# Substitutions in a nanobody against erythronate-4-phosphate dehydrogenase

Target, erythronate-4-phosphate dehydrogenase from Gammaproteobacteria (possibly a single domain): MKILVDENMPYARDLFSRLGEVTAVPGRPIPVAQLADADALMVRSVTKVNESLLAGKPIKFVGTATAGTDHVDEAWLKQAGIGFFRCTWL

Starting nanobody: QVQLVESGGGLVQAGGSLRLSCAASRSDFRYLGIGWYRQAPGKQRELVADITIDGGTRYADSVKGRFTIARDNAKNTAYLQMNSLKPEDTAVYYCNALDIEDVGAELWGQGTQVTVSS

In silico complex, binder last:
């Protein structure tokens, strides 16, 4: 399980290392090469998550460390079969 | 609700072996990270070993080469094979699970006692 985490989420690397191989990445922009083979993406509000970002990518799970989700196209994630969750406790 | 059930603890002589099992009630075990922790009397709980979704493993230095963590997703079970047991391995062993879809709901078993006699 390859997991990309926003480099400005200080506890996410340790938490998600229990689930898979974690790479910290910039949130603006997310490196296309790493996104092309990632299974999960953890973001903050600086990353707009939608079809233009994720279509054709192997991403299966998206999480956000924010109370608001305006940066995430949840309807498209649902249609694409991508799991979405909030982890505001991070 | 997901429940974790540990088994396989008991009394064993030093140099002996035990195999702990952690069975989960969920059908989607393949998306859980699984860990074994232990707590001896008067000591803080410590990580023994964990295994990622894809089978990546980590071990505490004190158990490297003696303990092996494994998972069987078809059986919704993780295992801790404990070989060359020492009296210092005496503790309550706890199974722990982290779900990628609900990382705030970390799960713990009730624990199983391992006692290693000299």
């Amino acid at each position: 399980m390859k997991i990309l985490v926003d480099e400005n989420m200080p506890y996410a690397r340790d938490l998600f290392s229990r689930l898979g191989e974690v790479t910290a990445v910039p949130g603006r922009p997310i490196p296309v090469a790493q996104l092309a083979d990632a299974d999960a993406l953890m973001v903050r509000s600086v990353t707009k998550v939608n079809e233009s970002l994720l279509a054709g990518k192997p991403i299966k799970f998206v999480g956000t460390a924010t109370a608001g989700t305006d940066h995430v196209d949840e309807a498209w994630l649902k249609q694409a079969g991508i799991g979405f969750f909030r982890c505001t406790w991070l | 609700q997901v429940q974790l059930v540990e088994s396989g603890g008991g009394l064993v002589q030093a140099g002996g072996s035990l195999r702990l099992s952690c069975a989960a009630s969920r059908s989607d075990f393949r998306y859980l990270g699984i860990g074994w922790y232990r707590q001896a009397p008067g000591k803080q709980r410590e990580l023994v070993a964990d295994i990622t979704i894809d089978g990546g493993t980590r071990y505490a230095d004190s158990v490297k080469g003696r303990f092996t963590i494994a998972r069987d997703n078809a059986k919704n079970t993780a295992y801790l094979q404990m070989n060359s047991l020492k009296p210092e391995d005496t503790a309550v062993y706890y199974c722990n699970a982290l779900d990628i879809e609900d990382v705030g709901a970390e799960l713990w078993g009730q624990g199983t006692q391992v006692t290693v006699s000299s």

The site combined a hydrophobic patch (target Met1, Leu15, Phe16, Leu19, Phe61 and Trp89) with a polar rim at Ser17 and Arg18. Numbering is sequential along each chain, not by an antibody scheme. All structures and outcomes were predicted, with no affinity measurements behind them. Each mutant was built on and compared with the template, the best design so far.

## The CDR3 tip and CDR2

In the first mutant, nanobody Val103, which lay against target Leu15, Phe16 and Trp89, was changed to Pro. The ranking was essentially unchanged, and the template stayed. Proline gave up Leu15 and reached Phe85, apparently an even exchange of hydrophobic contacts.

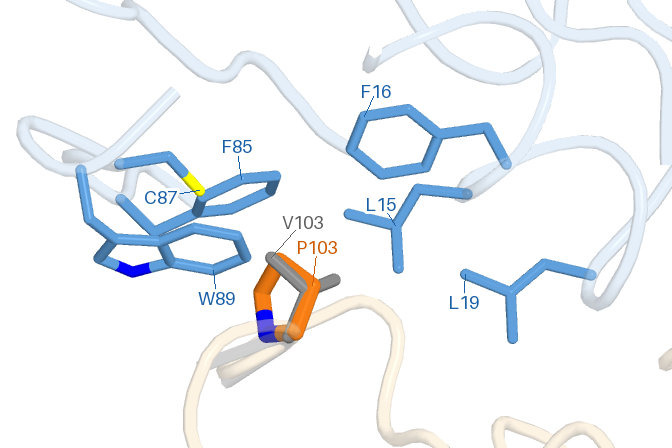
Val103 to Pro near target Leu15, Phe16, Phe85 and Trp89, with the old side chain gray, the new one orange and the target blue. The close-ups each come from a single predicted structure, whose polar contacts are dashed; only those that persist from model to model count as bonds in the text.

Ile53 to Phe altered a CDR2 residue that packed against target Met1 and Leu19 and shared a backbone hydrogen bond with Leu19. This was predicted to diminish binding sharply. No reliable pose emerged, perhaps because the ring was too bulky for the backbones to meet.

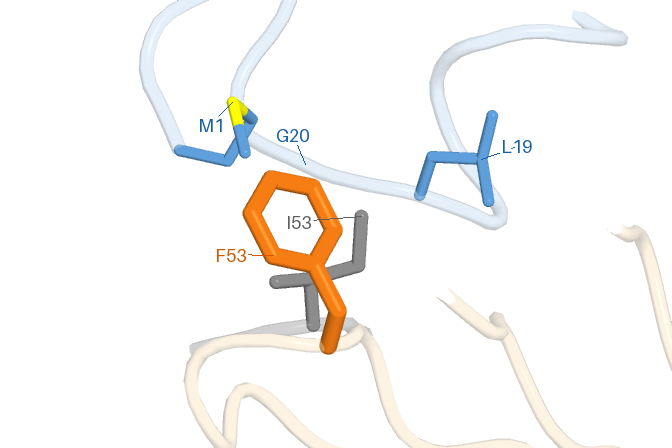
Ile53 to Phe, overlaid on the template's pose, with target Met1, Leu19 and Gly20.

Gly104, which only grazed target Trp89, was next replaced by Asn. The mutant ranked better and became the template. Asparagine hydrogen-bonded to the backbone of target Arg86 and to both backbone and side chain of Thr88, while nanobody Val103 gained Phe85. The amide probably anchored CDR3 to polar groups that glycine could not reach.

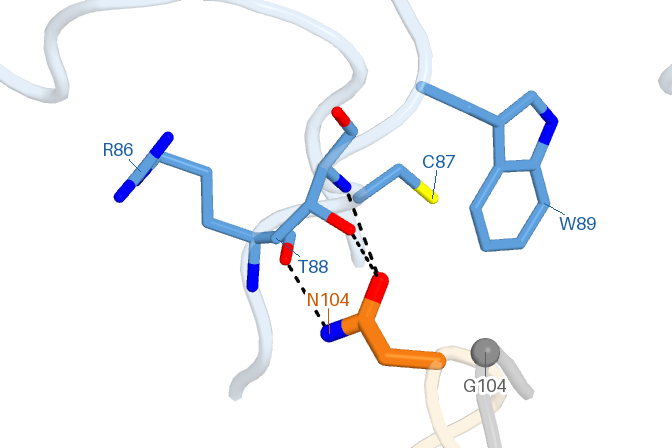
Gly104 to Asn beside target Arg86, Cys87, Thr88 and Trp89.

Ile51 to Asp changed a CDR2 residue that hardly met target Arg18. The substitution was expected to reduce affinity greatly. Aspartate remained just as peripheral, and nanobody Tyr31 lost target Met1. Since this position usually faces a nanobody's core, a buried charge may have disturbed the fold.

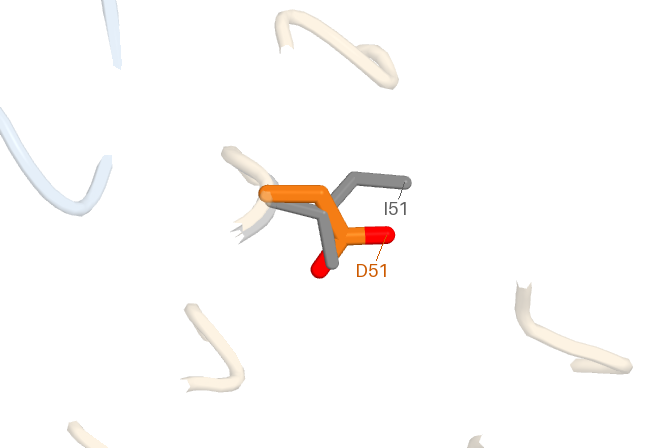
Ile51 to Asp, with no target residue near enough to draw.

The same Ile51 was then changed to Tyr. This mutant also ranked far worse, and could not be placed with confidence. Together, the two results suggested that isoleucine supported CDR2 from within, in a space suited to neither a charge nor a large ring.

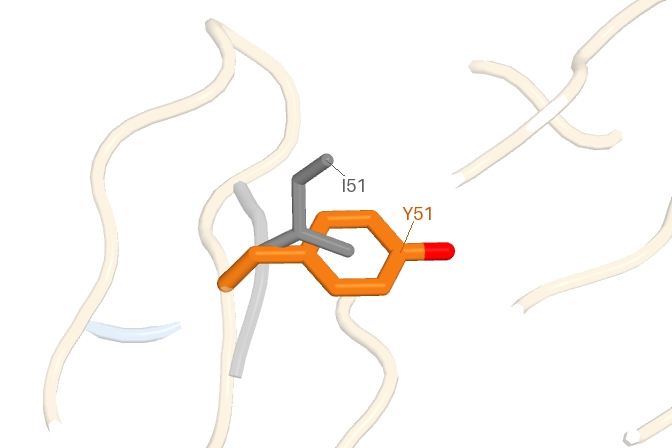
Ile51 to Tyr, with no target residue within drawing range.

## CDR3 on the aromatic patch

Glu101 to Arg reversed the charge of a nanobody residue resting on target Phe61. It was predicted to boost binding and was carried forward alongside Asn104. Arginine still rested on Phe61, and nanobody Tyr31 lost Met1, so the contacts alone did not explain the gain. An aromatic ring may simply have suited a cation better than a carboxylate.

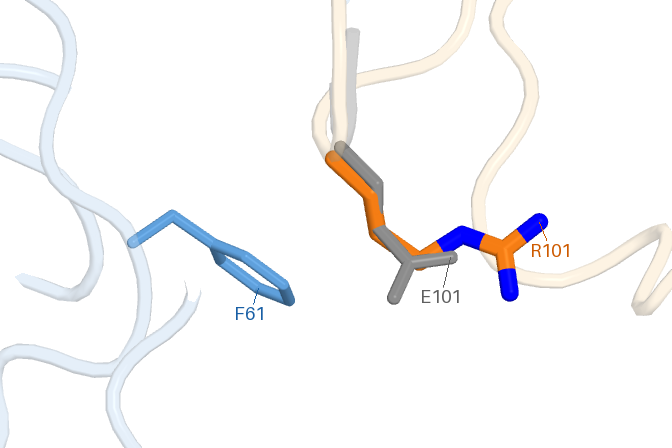
Glu101 to Arg against target Phe61.

Val103 to Pro was tried again, with valine now touching target Leu15, Phe16 and Phe85. This time it ranked worse. Proline lost Leu15 and nanobody Asp102 left Phe85, although Arg58 formed a hydrogen bond to target Ser17. With Phe85 already engaged by valine, proline seemingly had no new packing to offer in return.

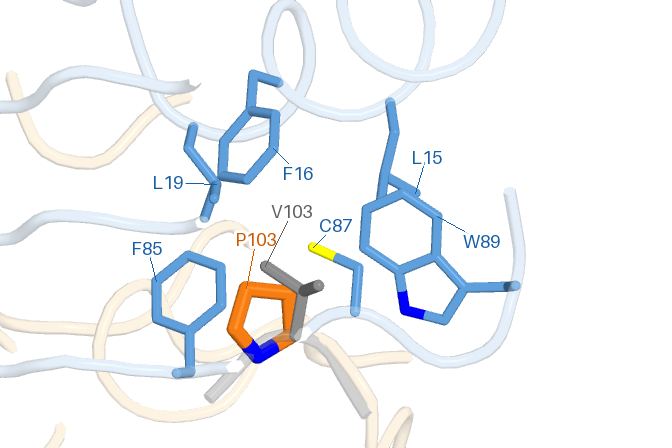
Val103 to Pro among target Leu15, Phe16, Phe85 and Trp89.

## The helix end and the surrounding loops

Nanobody Thr52, seated against target Arg18, Leu19 and Gly20, was changed to Tyr. A large reduction in affinity was expected. Tyrosine touched the same residues and nanobody Tyr37 gained a hydrogen bond to Arg18, but the backbone bond between Ile53 and target Leu19 disappeared. The larger side chain probably wedged CDR2 away from the helix end.

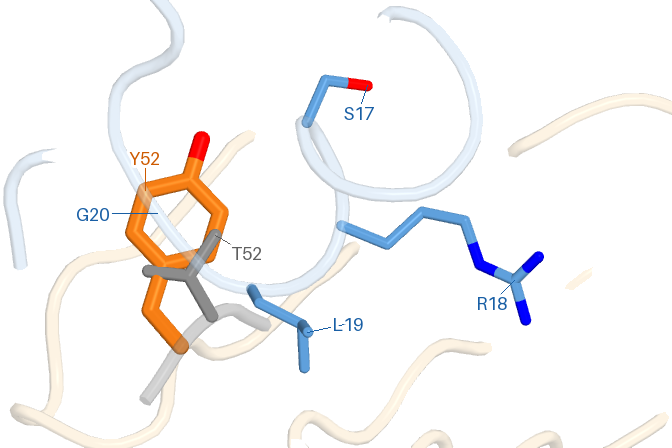
Thr52 to Tyr beside target Ser17, Arg18, Leu19 and Gly20.

One mutant combined Ile51 to Met, Arg58 to Tyr and Asp102 to Gly. The original residues had, respectively, brushed target Arg18, lain against Ser17 and packed on Phe85. It ranked far worse and yielded no dependable pose. Altered support for CDR2 or a looser CDR3 could have contributed, but the substitutions could not be judged separately.

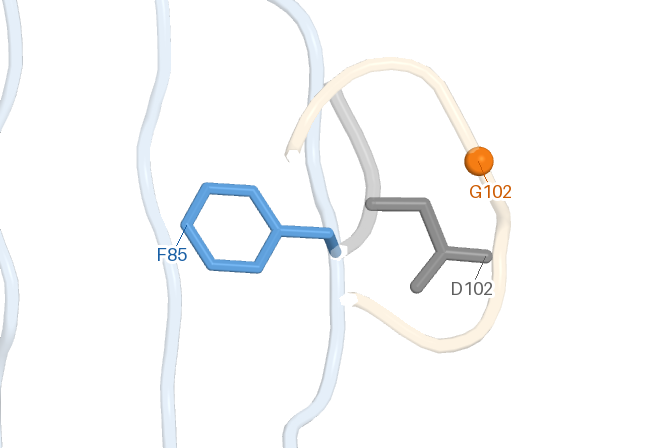
Asp102 to Gly, one of the mutant's substitutions, near target Phe85.

Asn104 to Pro replaced the nanobody residue that hydrogen-bonded to target Arg86 and Thr88 and packed against Cys87 and Thr88. This was predicted to diminish binding. Proline touched Phe85 and Cys87 without forming hydrogen bonds, while nanobody Arg58 and Asp102 lost their contacts. As with glycine, the missing polar anchor was the likely weakness.

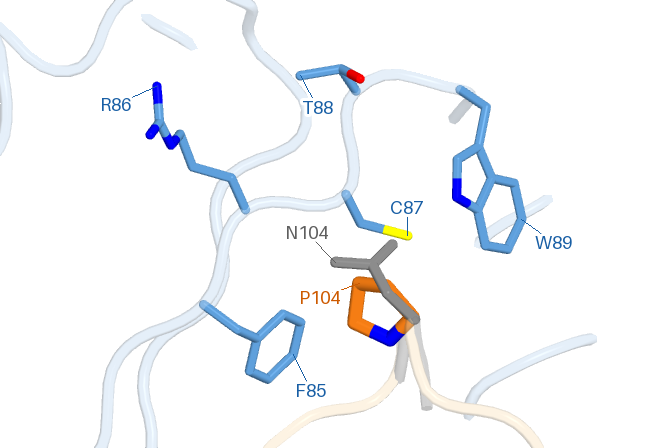
Asn104 to Pro alongside target Phe85 through Trp89.

Thr52 to Ile, Leu98 to Arg and Asp102 to Glu were introduced together. Threonine had contacted target Arg18 through Gly20, leucine Leu15, Arg18 and Leu19, and aspartate Phe85. The mutant ranked far below the template, with no credible placement. Arginine would have brought a positive charge next to target Arg18, although any of the substitutions might have been responsible.

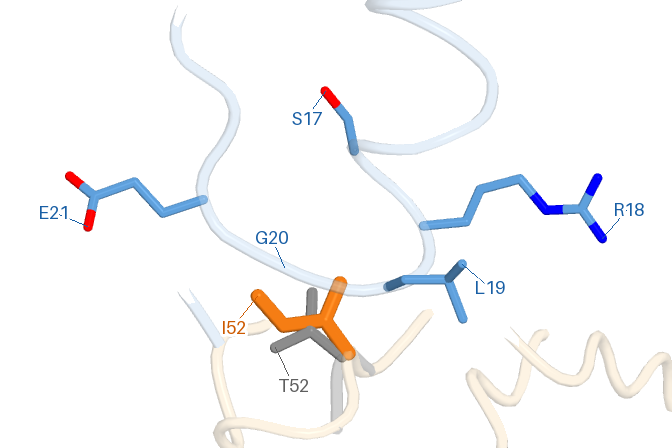
Thr52 to Ile, superposed on the template's pose, with target Ser17 through Glu21.

Ile53 to Asn made the nanobody side chain against target Met1 and Leu19 polar. It was expected to reduce affinity substantially. Asparagine retained Met1 but lost Leu19, including the backbone bond. Nanobody Ile100 gained Met1, whereas Thr52, Asp54 and Asp102 each gave up a contact. Considered with the Phe mutant, this implied that both size and hydrophobicity mattered here.

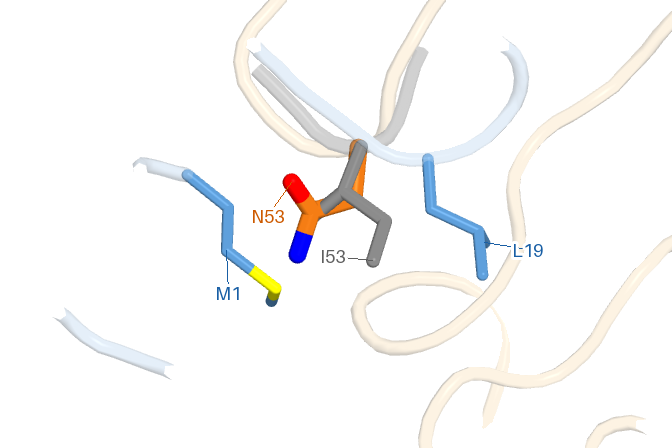
Ile53 to Asn with target Met1 and Leu19.

In CDR1, Gly33 made only glancing contact with target Arg18 and Leu19 and was changed to Arg. Binding was predicted to diminish steeply, and the pose was uncertain. Glycine probably left room for the target helix, which a long, positive side chain would crowd close to Arg18.

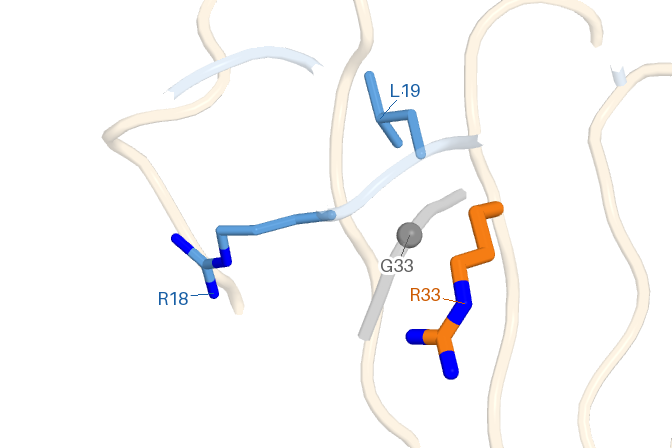
Gly33 to Arg near target Arg18 and Leu19.

## The target's N-terminus and Arg18

Nanobody Asp54, which packed against target Met1 and hydrogen-bonded to its backbone, was replaced by Tyr. The mutant ranked about level with the template and was not adopted. Tyrosine kept the packing without the bond, nanobody Ile100 gained Met1, and Asn104 lost its bonds to target Thr88. The position seemed to have room for a ring, with packing perhaps offsetting the polar losses.

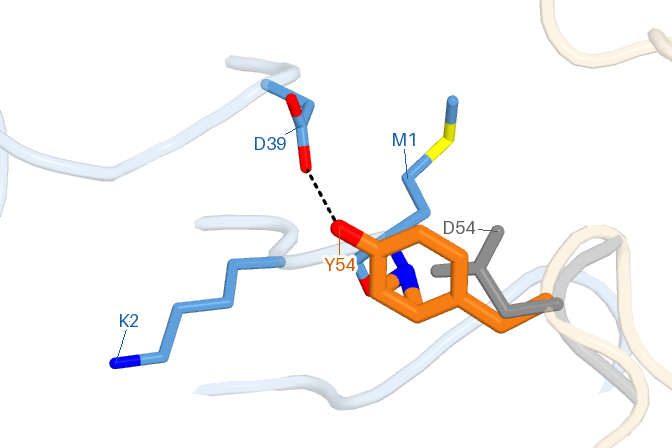
Asp54 to Tyr near target Met1, Lys2 and Asp39.

Another mutant carried Thr52 to Met, Asp54 to Arg and Asn96 to Leu, affecting the contacts with target Arg18 through Gly20 and the hydrogen bonds to Met1 and Arg18. It ranked far worse, and no trustworthy pose was found. Added bulk at 52 and the removal of hydrogen-bond acceptors were plausible causes that could not be disentangled.

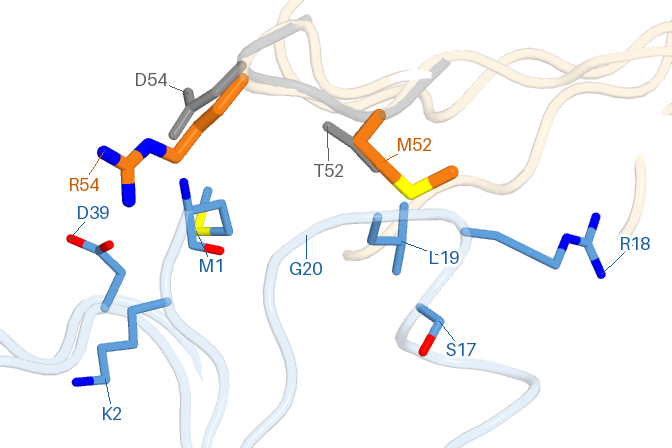
Thr52 to Met and Asp54 to Arg, overlaid on the template's pose, with target Met1, Lys2 and Ser17 through Gly20.

## CDR3 between the helix and the strands

Leu98 to Gln changed the nanobody residue nestled against target Leu15, Arg18 and Leu19. Affinity was expected to fall markedly, and the complex could not be modelled reliably. A polar amide was presumably a poor partner for the target leucines.

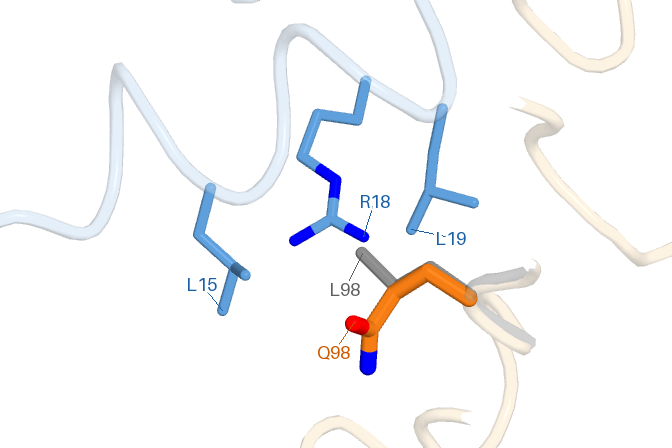
Leu98 to Gln, laid onto the template's pose, with target Leu15, Arg18 and Leu19.

Leu98 to His put a ring into the same space. It too ranked far worse, without a convincing pose. Histidine and glutamine differ in shape but are both polar, which pointed to a need for hydrophobic packing.

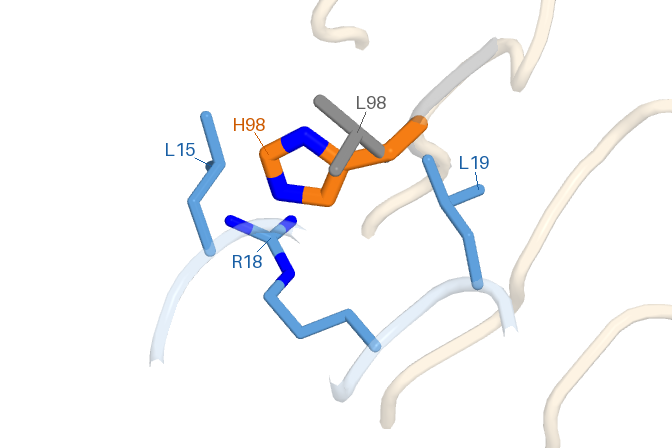
Leu98 to His, laid onto the template's pose, with target Leu15, Arg18 and Leu19.

Asp102 to Glu, now made alone, lengthened the nanobody side chain that touched target Phe85. It was predicted to diminish binding severely. Glutamate made no consistent target contact, and nanobody Val103 lost Leu15. These modest changes hardly explained so large an effect; aspartate may have helped shape the CDR3 turn.

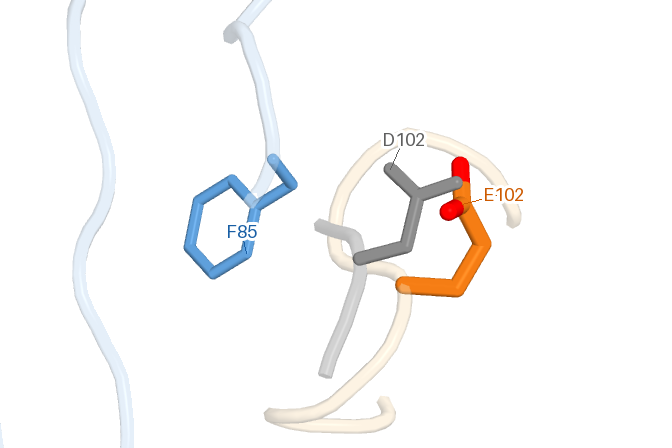
Asp102 to Glu near target Phe85.

Asp99 to Pro, Ile100 to Met and Val103 to Pro were combined in CDR3. Aspartate had no stable target partner, isoleucine packed against target Phe16, Leu19 and Phe61, and valine against Leu15, Phe16 and Phe85. The combination was expected to enhance affinity and became the template.

Pro99 still had no steady contact, Met100 extended its packing to target Met1, Ala40 and Phe85, and Pro103 traded Leu15 for Trp89. Nanobody Tyr31 regained Met1 and Arg58 bonded to Ser17, while Asp102 left Phe85 and Asn104 lost its bonds to Thr88. Flexible methionine may have filled the patch while the prolines stiffened the loop, but no single substitution could be credited.

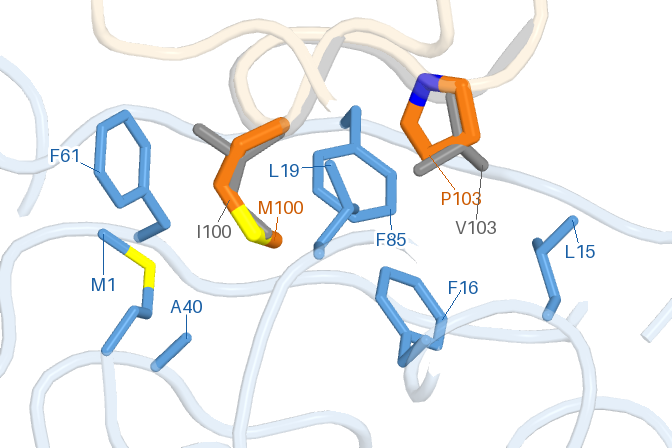
Ile100 to Met and Val103 to Pro among target Met1, Leu15, Phe16, Leu19, Ala40, Phe61 and Phe85.

## The interface as a whole

That mutant was the best overall, ranking far better than the starting nanobody with a confidently predicted interface. It carried Pro99, Met100, Arg101, Pro103 and Asn104.

Final nanobody: QVQLVESGGGLVQAGGSLRLSCAASRSDFRYLGIGWYRQAPGKQRELVADITIDGGTRYADSVKGRFTIARDNAKNTAYLQMNSLKPEDTAVYYCNALPMRDPNAELWGQGTQVTVSS

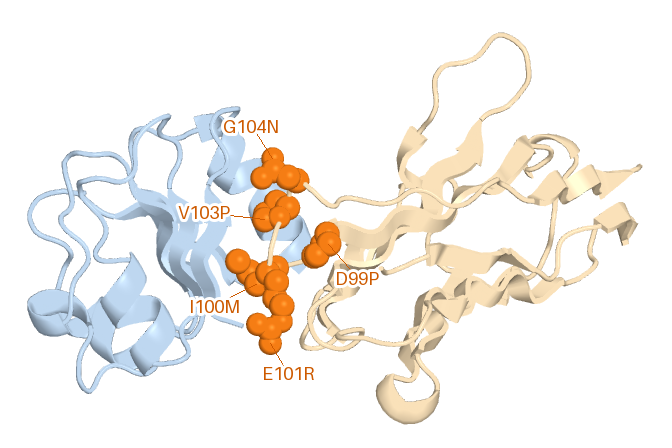
The final complex, with the target pale blue, the nanobody pale orange and the side chains that differ from the start as orange spheres.

The predictions favored hydrophobic CDR3 residues over the target's patch: Leu98 against Leu15 and Leu19, and Met100 reaching between Phe16, Phe61 and Phe85. Pro103 was favored only in company with Pro99 and Met100. At the edges, they preferred Arg101 to glutamate on target Phe61, and a hydrogen-bonding Asn104, which finally engaged the Arg86 backbone and Trp89. Nanobody Asn96 and Glu106 remained polar partners for target Arg18, though neither was varied alone.

At the helix end, the predictions favored a compact Thr52 and an aliphatic Ile53, preserving the backbone bond to target Leu19, while position 54 tolerated tyrosine. They argued against polar residues at nanobody positions 53 and 98, bulky ones at 33, 52 and 53, and proline at 104. They also discouraged replacing Ile51 or Asp102, both of which appeared to matter more than their sparse target contacts suggested.